Student: The target is a bacterial addiction module toxin of the RelE/StbE family, and the binder is a nanobody.

Target sequence: MRKIEHTGQFKRDYKRETKGPHRQTLQSDFVAIVTALAHDQVLADKHHDHSLSGDWKDHRDCHVKPDLVLIYRKPDDNVLQLVRLGSHSELGL

Starting design: QVQLQESGGGLVQAGGSLRLSCAASGISLSDGTIAWYRQTPGKQRERIAIILPDGRISYVDSVKGRFTISRDDAKNTMYLQMNSLIPEDTAVYYCNLYMLYGLLYLNFWGRGTQVTVSS

This is the structural model for those sequences.
Amino acid sequence: MRKIEHTGQFKRDYKRETKGPHRQTLQSDFVAIVTALAHDQVLADKHHDHSLSGDWKDHRDCHVKPDLVLIYRKPDDNVLQLVRLGSHSELGL
Amino acid sequence: QVQLQESGGGLVQAGGSLRLSCAASGISLSDGTIAWYRQTPGKQRERIAIILPDGRISYVDSVKGRFTISRDDAKNTMYLQMNSLIPEDTAVYYCNLYMLYGLLYLNFWGRGTQVTVSS
């Protein structure tokens, strides 16, 4: 299992989302995705996991909900870094 | 205090079977992700079987079709059924419980049980 790290901005994003429209299911949806990523398992197709480009080079995007996006990266074989969590609009996507 | 305890290891001839058990106390297995790992001397622990939060079960290729991970929530115990054992399966086997609660990540390990497969 990869060591999980979060950026300071991710921590703020997560706290915001615990009070947002997704608060009722955030814990369960987030656990499923992050656990799969930390164990190098392929995400279900509904999460639309894919690479990003441009300003987000070397990062990946997956959908926790249709308009709740997790931006993450795997900088080496041992780390999962959670970078951002928010709507497409919030994240400028 | 949280404790995971493996049992069922030992010496077995090639082609034989073993069932490993891991009893949990101080925490419920139903709240987390369960896995089995193994380690040979001089190598890192290898995850060989996992039950993911969505119920999907995954195995590494070297054990797929021979090993089965399962759980019994009423007994708060996870299992590894190992069939068609080969000498390369010789290792210390560890049970693992992983939990994510908010941003808190909890990772618990058993002490390990030796499995030795003789030719």

How does this design sit on the toxin?

Tutor: The structures and binding effects here are all computed, not measured. Numbering runs sequentially along each chain, with no antibody scheme.

The binder's CDR3 covers a largely hydrophobic surface. Its Y98 lies against target M1, T35 and H39; its L100 against target F30, V31 and V34; its L103 against target H6, K11, Y14 and F30; and its Y105 against target I4 and H6. The loop's backbone hydrogen-bonds to target Q27. Alongside, CDR2, T33 of CDR1 and framework R47 meet the target between A32 and V42.

Student: Binder L103 nestles among target H6, K11, Y14 and F30. What does the swap L103I do?

Tutor: It is predicted to diminish binding. Isoleucine keeps target H6, K11 and Y14 but trades F30 for F10, and binder Y98 loses its contact with target H39. The two side chains are similarly hydrophobic, so branching nearer the backbone probably fits less well.

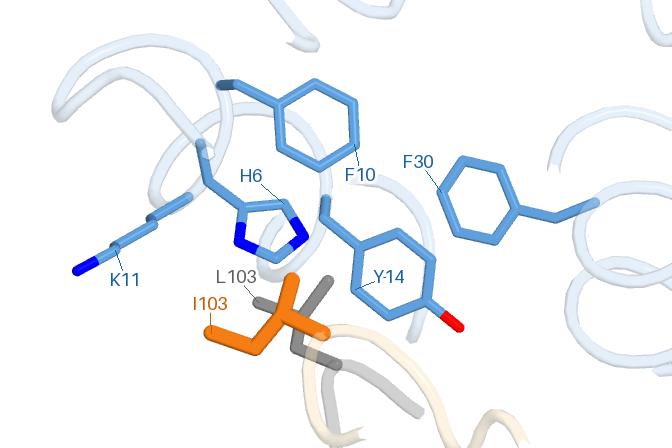
L103I among target H6, F10, K11, Y14 and F30, with the old side chain gray, the new one orange and target residues blue. Only one of the repeated predictions is pictured each time, with dashes for its possible hydrogen bonds; some don't hold up in repeat predictions, and the text doesn't count them.

Student: And L103Q, putting glutamine among those same residues?

Tutor: That variant ranks worse than the starting design. It cannot be placed on the target reliably, so its contacts are unknown. A polar amide may be a poor partner for the surrounding rings.

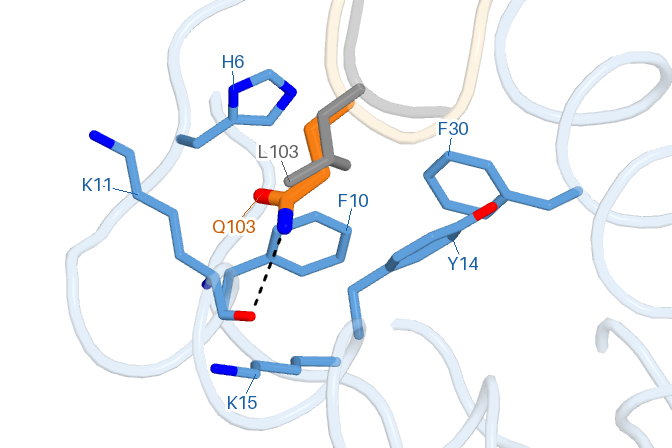
L103Q with target H6, F10, K11, Y14, K15 and F30.

Student: In CDR2, L52 rests against target Q41. How does L52Q fare?

Tutor: Predicted binding is much weaker, and no dependable arrangement emerges. Although target Q41 is polar, A32 and A36 lie nearby, so this spot may prefer a nonpolar side chain.

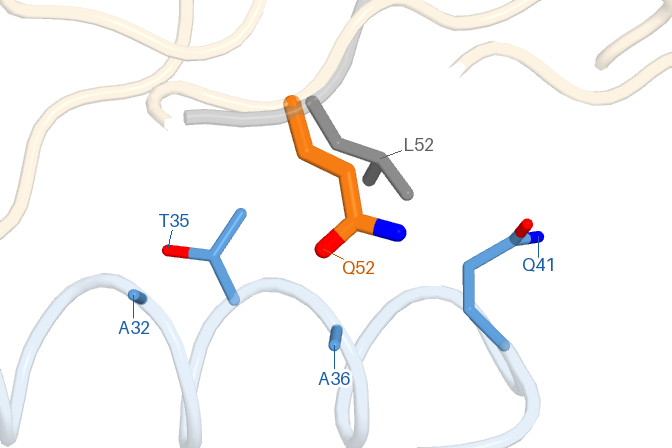
L52Q beside target A32, T35, A36 and Q41.

Student: Binder L100 covers target F30, V31 and V34, and its backbone hydrogen-bonds to Q27. What about L100P?

Tutor: It is expected to hurt. Proline touches only target V31, and the hydrogen bond is gone. Its short ring constrains the backbone and leaves no amide hydrogen, which could explain losing both the packing and the bond.

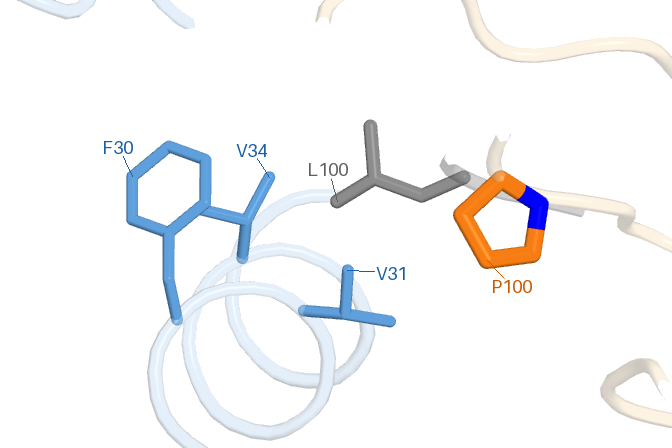
L100P against target F30, V31 and V34.

Student: What if L52Y replaces the leucine next to target Q41 with a ring?

Tutor: That is a large predicted loss, with an uncertain binding geometry. Tyrosine may be too bulky or too polar here. Taken with L52Q, it suggests that both leucine's size and its hydrophobicity suit the site.

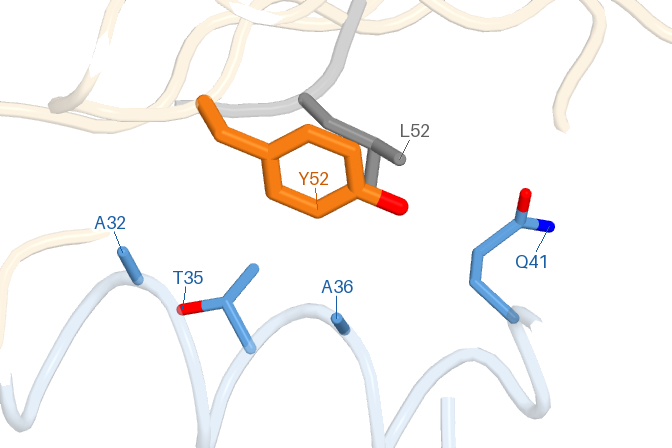
L52Y beside target A32, T35, A36 and Q41.

Student: Binder Y98 meets target M1, T35 and H39. How does Y98W compare?

Tutor: It is predicted to boost binding, and this variant replaces the starting design as the running best. Tryptophan keeps those partners and also reaches target I4. Its broader ring probably covers this partly nonpolar patch better, and shedding the hydroxyl may help too.

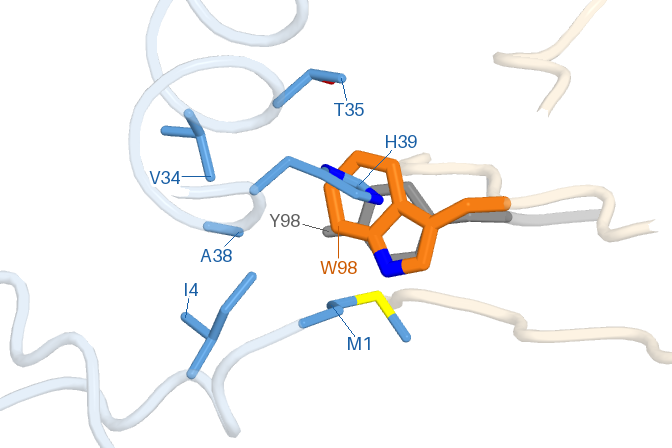
Y98W with target M1, I4, V34, T35, A38 and H39.

Student: With W98 carried forward, what happens with Y101S? The binder's tyrosine only grazes target Q27.

Tutor: Predicted binding is about the same. Serine has equally faint contact with target Q27, so the ring seems to contribute little to the interface.

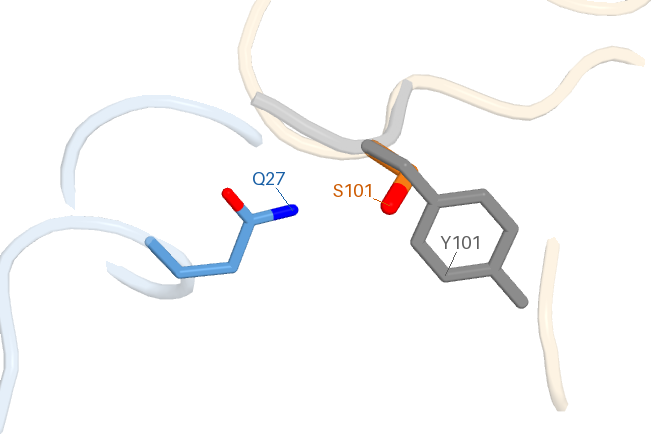
Y101S near target Q27.

Student: In the running best, binder Y105 leans on target I4. What does Y105R do?

Tutor: It ranks far worse, and its position on the target is too uncertain to read contacts from. A flexible, charged side chain is probably a poor substitute for a flat ring against isoleucine. Nearby target K3 might also repel it.

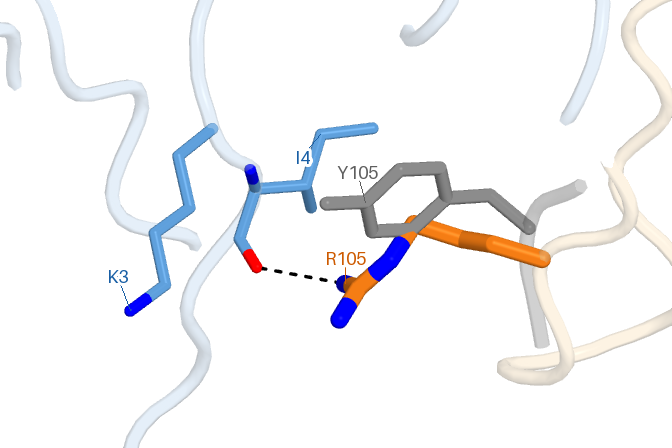
Y105R beside target K3 and I4.

Student: Back at binder Y101, on the fringe of target Q27, how about Y101W?

Tutor: The ranking hardly moves. Even tryptophan only brushes target Q27, so the extra bulk apparently finds nothing to settle against.

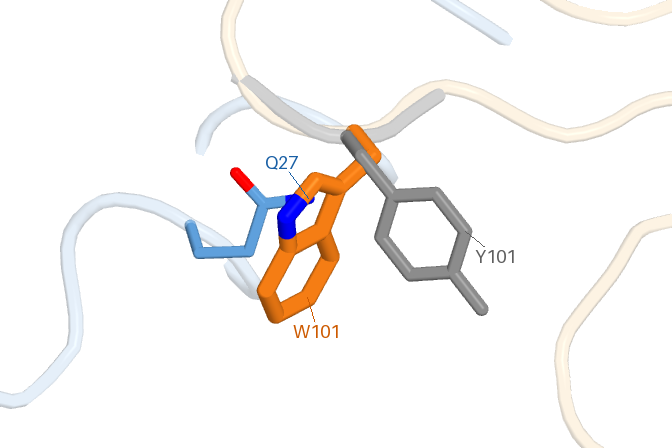
Y101W near target Q27.

Student: Binder G102 hydrogen-bonds to target Q27 through its backbone. What comes of G102L?

Tutor: The swap is predicted to be neutral. Leucine preserves that bond and adds no new partner. The interaction belongs to the main chain, which likely explains why a side chain makes so little difference.

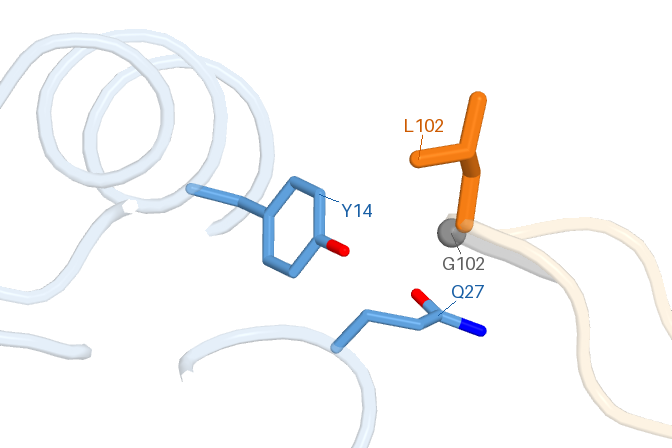
G102L with target Y14 and Q27.

Student: Binder W98 spans target M1, I4, T35 and H39. How does W98I turn out?

Tutor: Predicted binding is weaker. Isoleucine retains only target M1, although binder L52 picks up target T35 and A36. A short, branched side chain seems unable to bridge the patch as a ring does.

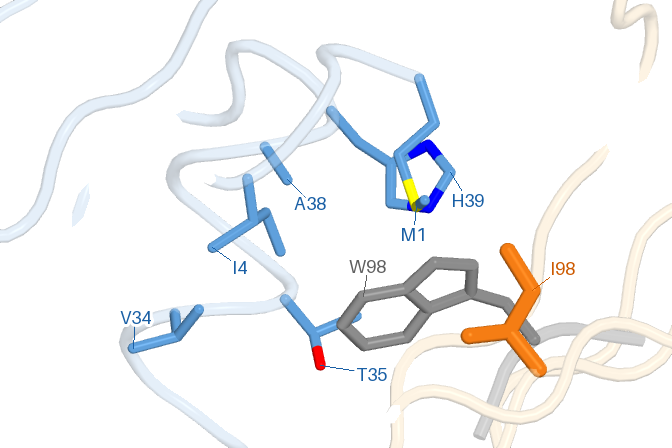
W98I among target M1, I4, V34, T35, A38 and H39.

Student: And Y101F, removing the hydroxyl from the tyrosine that skims target Q27?

Tutor: There is no appreciable predicted change, and contact with target Q27 stays marginal. Serine, tryptophan and phenylalanine all rank like tyrosine, suggesting a tolerant position at the edge of the interface. The running best still carries only Y98W.

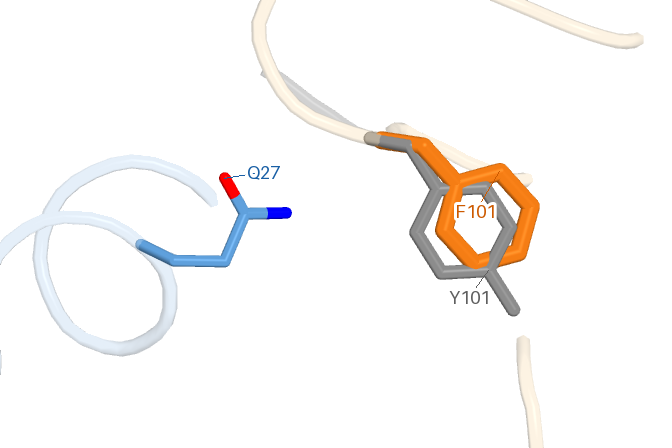
Y101F near target Q27.

Student: What does W98F do, where tryptophan lies across target M1, I4, T35 and H39?

Tutor: It ranks better, so F98 goes into the running best. Phenylalanine touches the same target residues, so the contacts alone don't explain the gain. Perhaps a compact ring with no polar group fits more comfortably than either tryptophan or tyrosine.

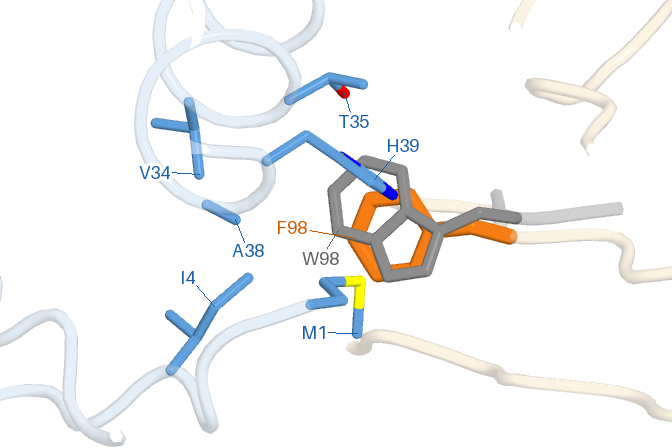
W98F with target M1, I4, V34, T35, A38 and H39.

Student: Binder L103 now sits among target H6, F10, K11, Y14 and F30. What is the effect of L103G?

Tutor: It is predicted to diminish binding sharply. Glycine makes no lasting contact with the target. Removing the side chain presumably leaves this aromatic pocket empty, and it may also loosen the loop.

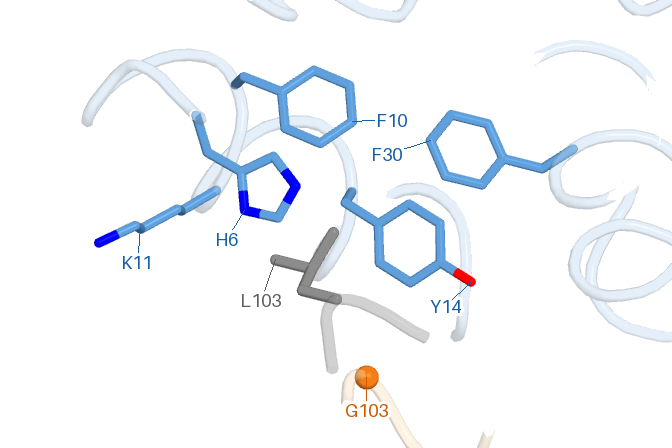
L103G among target H6, F10, K11, Y14 and F30.

Student: How about L100M, at the leucine that covers target F30, V31 and V34?

Tutor: That is a predicted gain, and M100 joins F98 in the running best. Methionine keeps those partners and the backbone hydrogen bond to target Q27, while binder L103 loses touch with target K11. No added contact accounts for the result, but a longer, unbranched side chain may mould itself better to the helix.

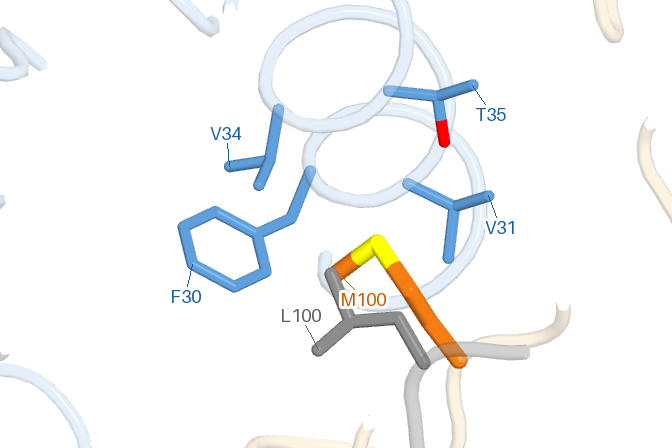
L100M against target F30, V31, V34 and T35.

Student: Binder N107 has only glancing contact with target M1. What does N107V change?

Tutor: Predicted binding stays level. Valine also scarcely reaches target M1, so it is probably too far out for its hydrophobicity to matter.

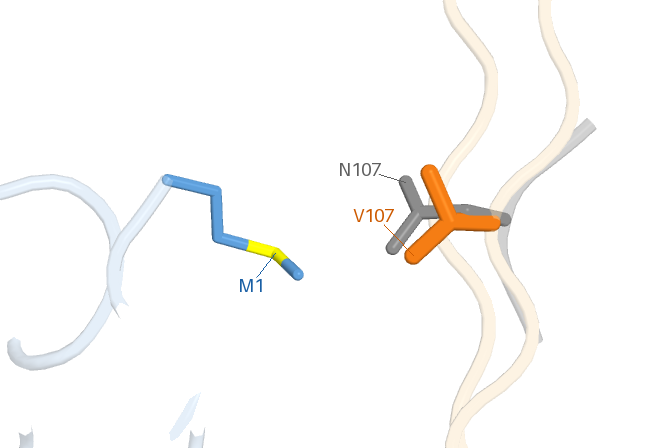
N107V near target M1.

Student: Binder L104 has no consistent partner on the target. How does L104N rank?

Tutor: About even with the running best, so L104 stays. Asparagine finds no partner either, though its neighbours' contacts shift. Binder L103 regains target K11, and binder Y105 exchanges its packing and hydrogen bond with target H6 for contact with M1 and a hydrogen bond to the backbone of I4. Those changes may roughly cancel.

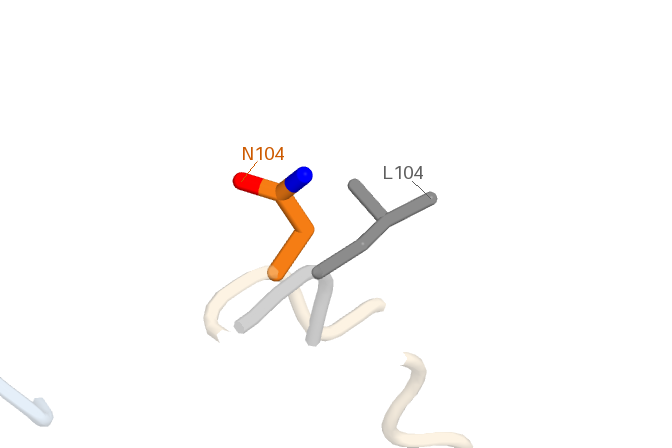
L104N, with no target residue close enough to be drawn.

Student: In the running best, binder F98 rests on target M1, T35 and H39. What about F98L?

Tutor: The swap is expected to hurt. Leucine holds on to target M1 alone, just as isoleucine does. Hydrophobicity by itself seems insufficient here, since only the aromatic side chains also reach target T35 and H39.

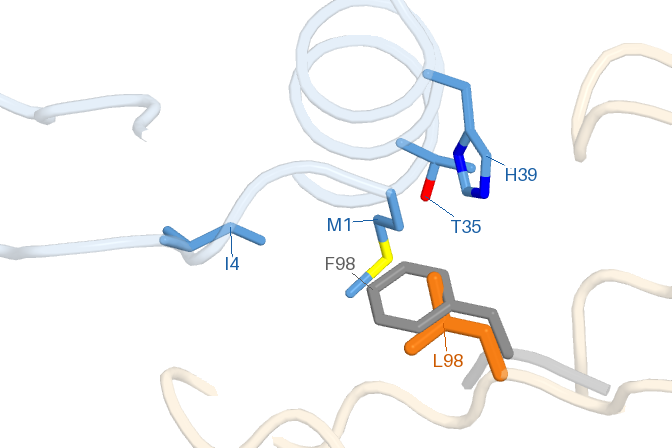
F98L with target M1, I4, T35 and H39.

Student: In CDR2, P53 sits against target A32 and T35. What happens with P53N?

Tutor: Predicted binding is essentially unchanged, and the swap is not kept. Asparagine only lightly brushes target V31, A32 and T35, which suggests that proline's closer packing contributes little.

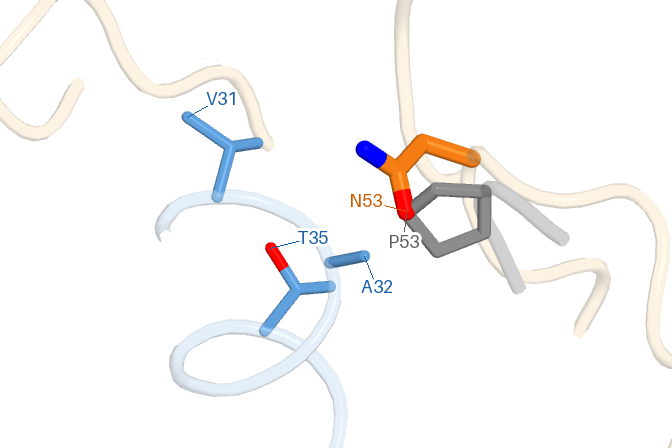
P53N beside target V31, A32 and T35.

Student: Which design is best overall?

Tutor: The one carrying Y98F+L100M, whose predicted binding is much stronger than the starting design's. Its interface is modelled with confidence.

Final design: QVQLQESGGGLVQAGGSLRLSCAASGISLSDGTIAWYRQTPGKQRERIAIILPDGRISYVDSVKGRFTISRDDAKNTMYLQMNSLIPEDTAVYYCNLFMMYGLLYLNFWGRGTQVTVSS

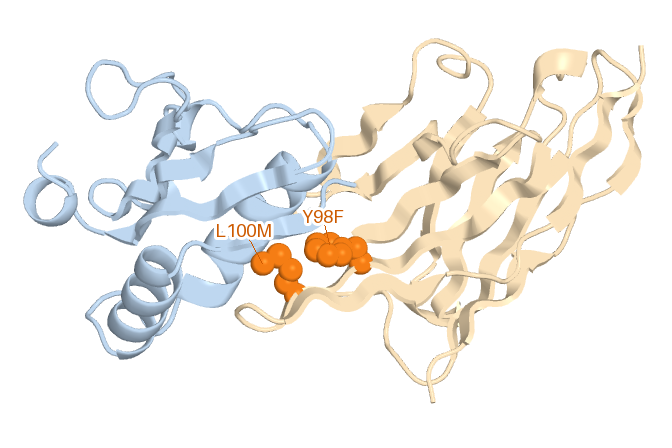
The whole final complex, with the target pale blue, the binder pale orange and the side chains changed by Y98F+L100M as orange spheres.

Student: So what does this target want from a binder?

Tutor: The predictions favor well-fitted hydrophobic side chains along CDR3. Binder position 98 calls for an aromatic ring across target M1, T35 and H39, with phenylalanine the best of those tried. Position 100 does best with a flexible methionine over target F30, V31 and V34. Position 103 prefers leucine among target H6, F10, Y14 and F30, and position 105 is well served by tyrosine against target I4 and H6, though only arginine is compared with it. In CDR2, leucine is favored at 52, beside target Q41.

Hydrogen bonds surround this packing in both the starting and final designs: from the binder's backbone at 100 and 102 to target Q27, from binder R47 and R56 to the backbone of target H39 and V42 respectively, and from binder S58 to target Q41. No variant isolates their worth.

The predictions argue against leucine or isoleucine at binder position 98, proline at 100, isoleucine, glutamine or glycine at 103, arginine at 105, and glutamine or tyrosine at 52. Binder positions 53, 101, 102, 104 and 107 accept the swaps tried, with no clear predicted gain or loss.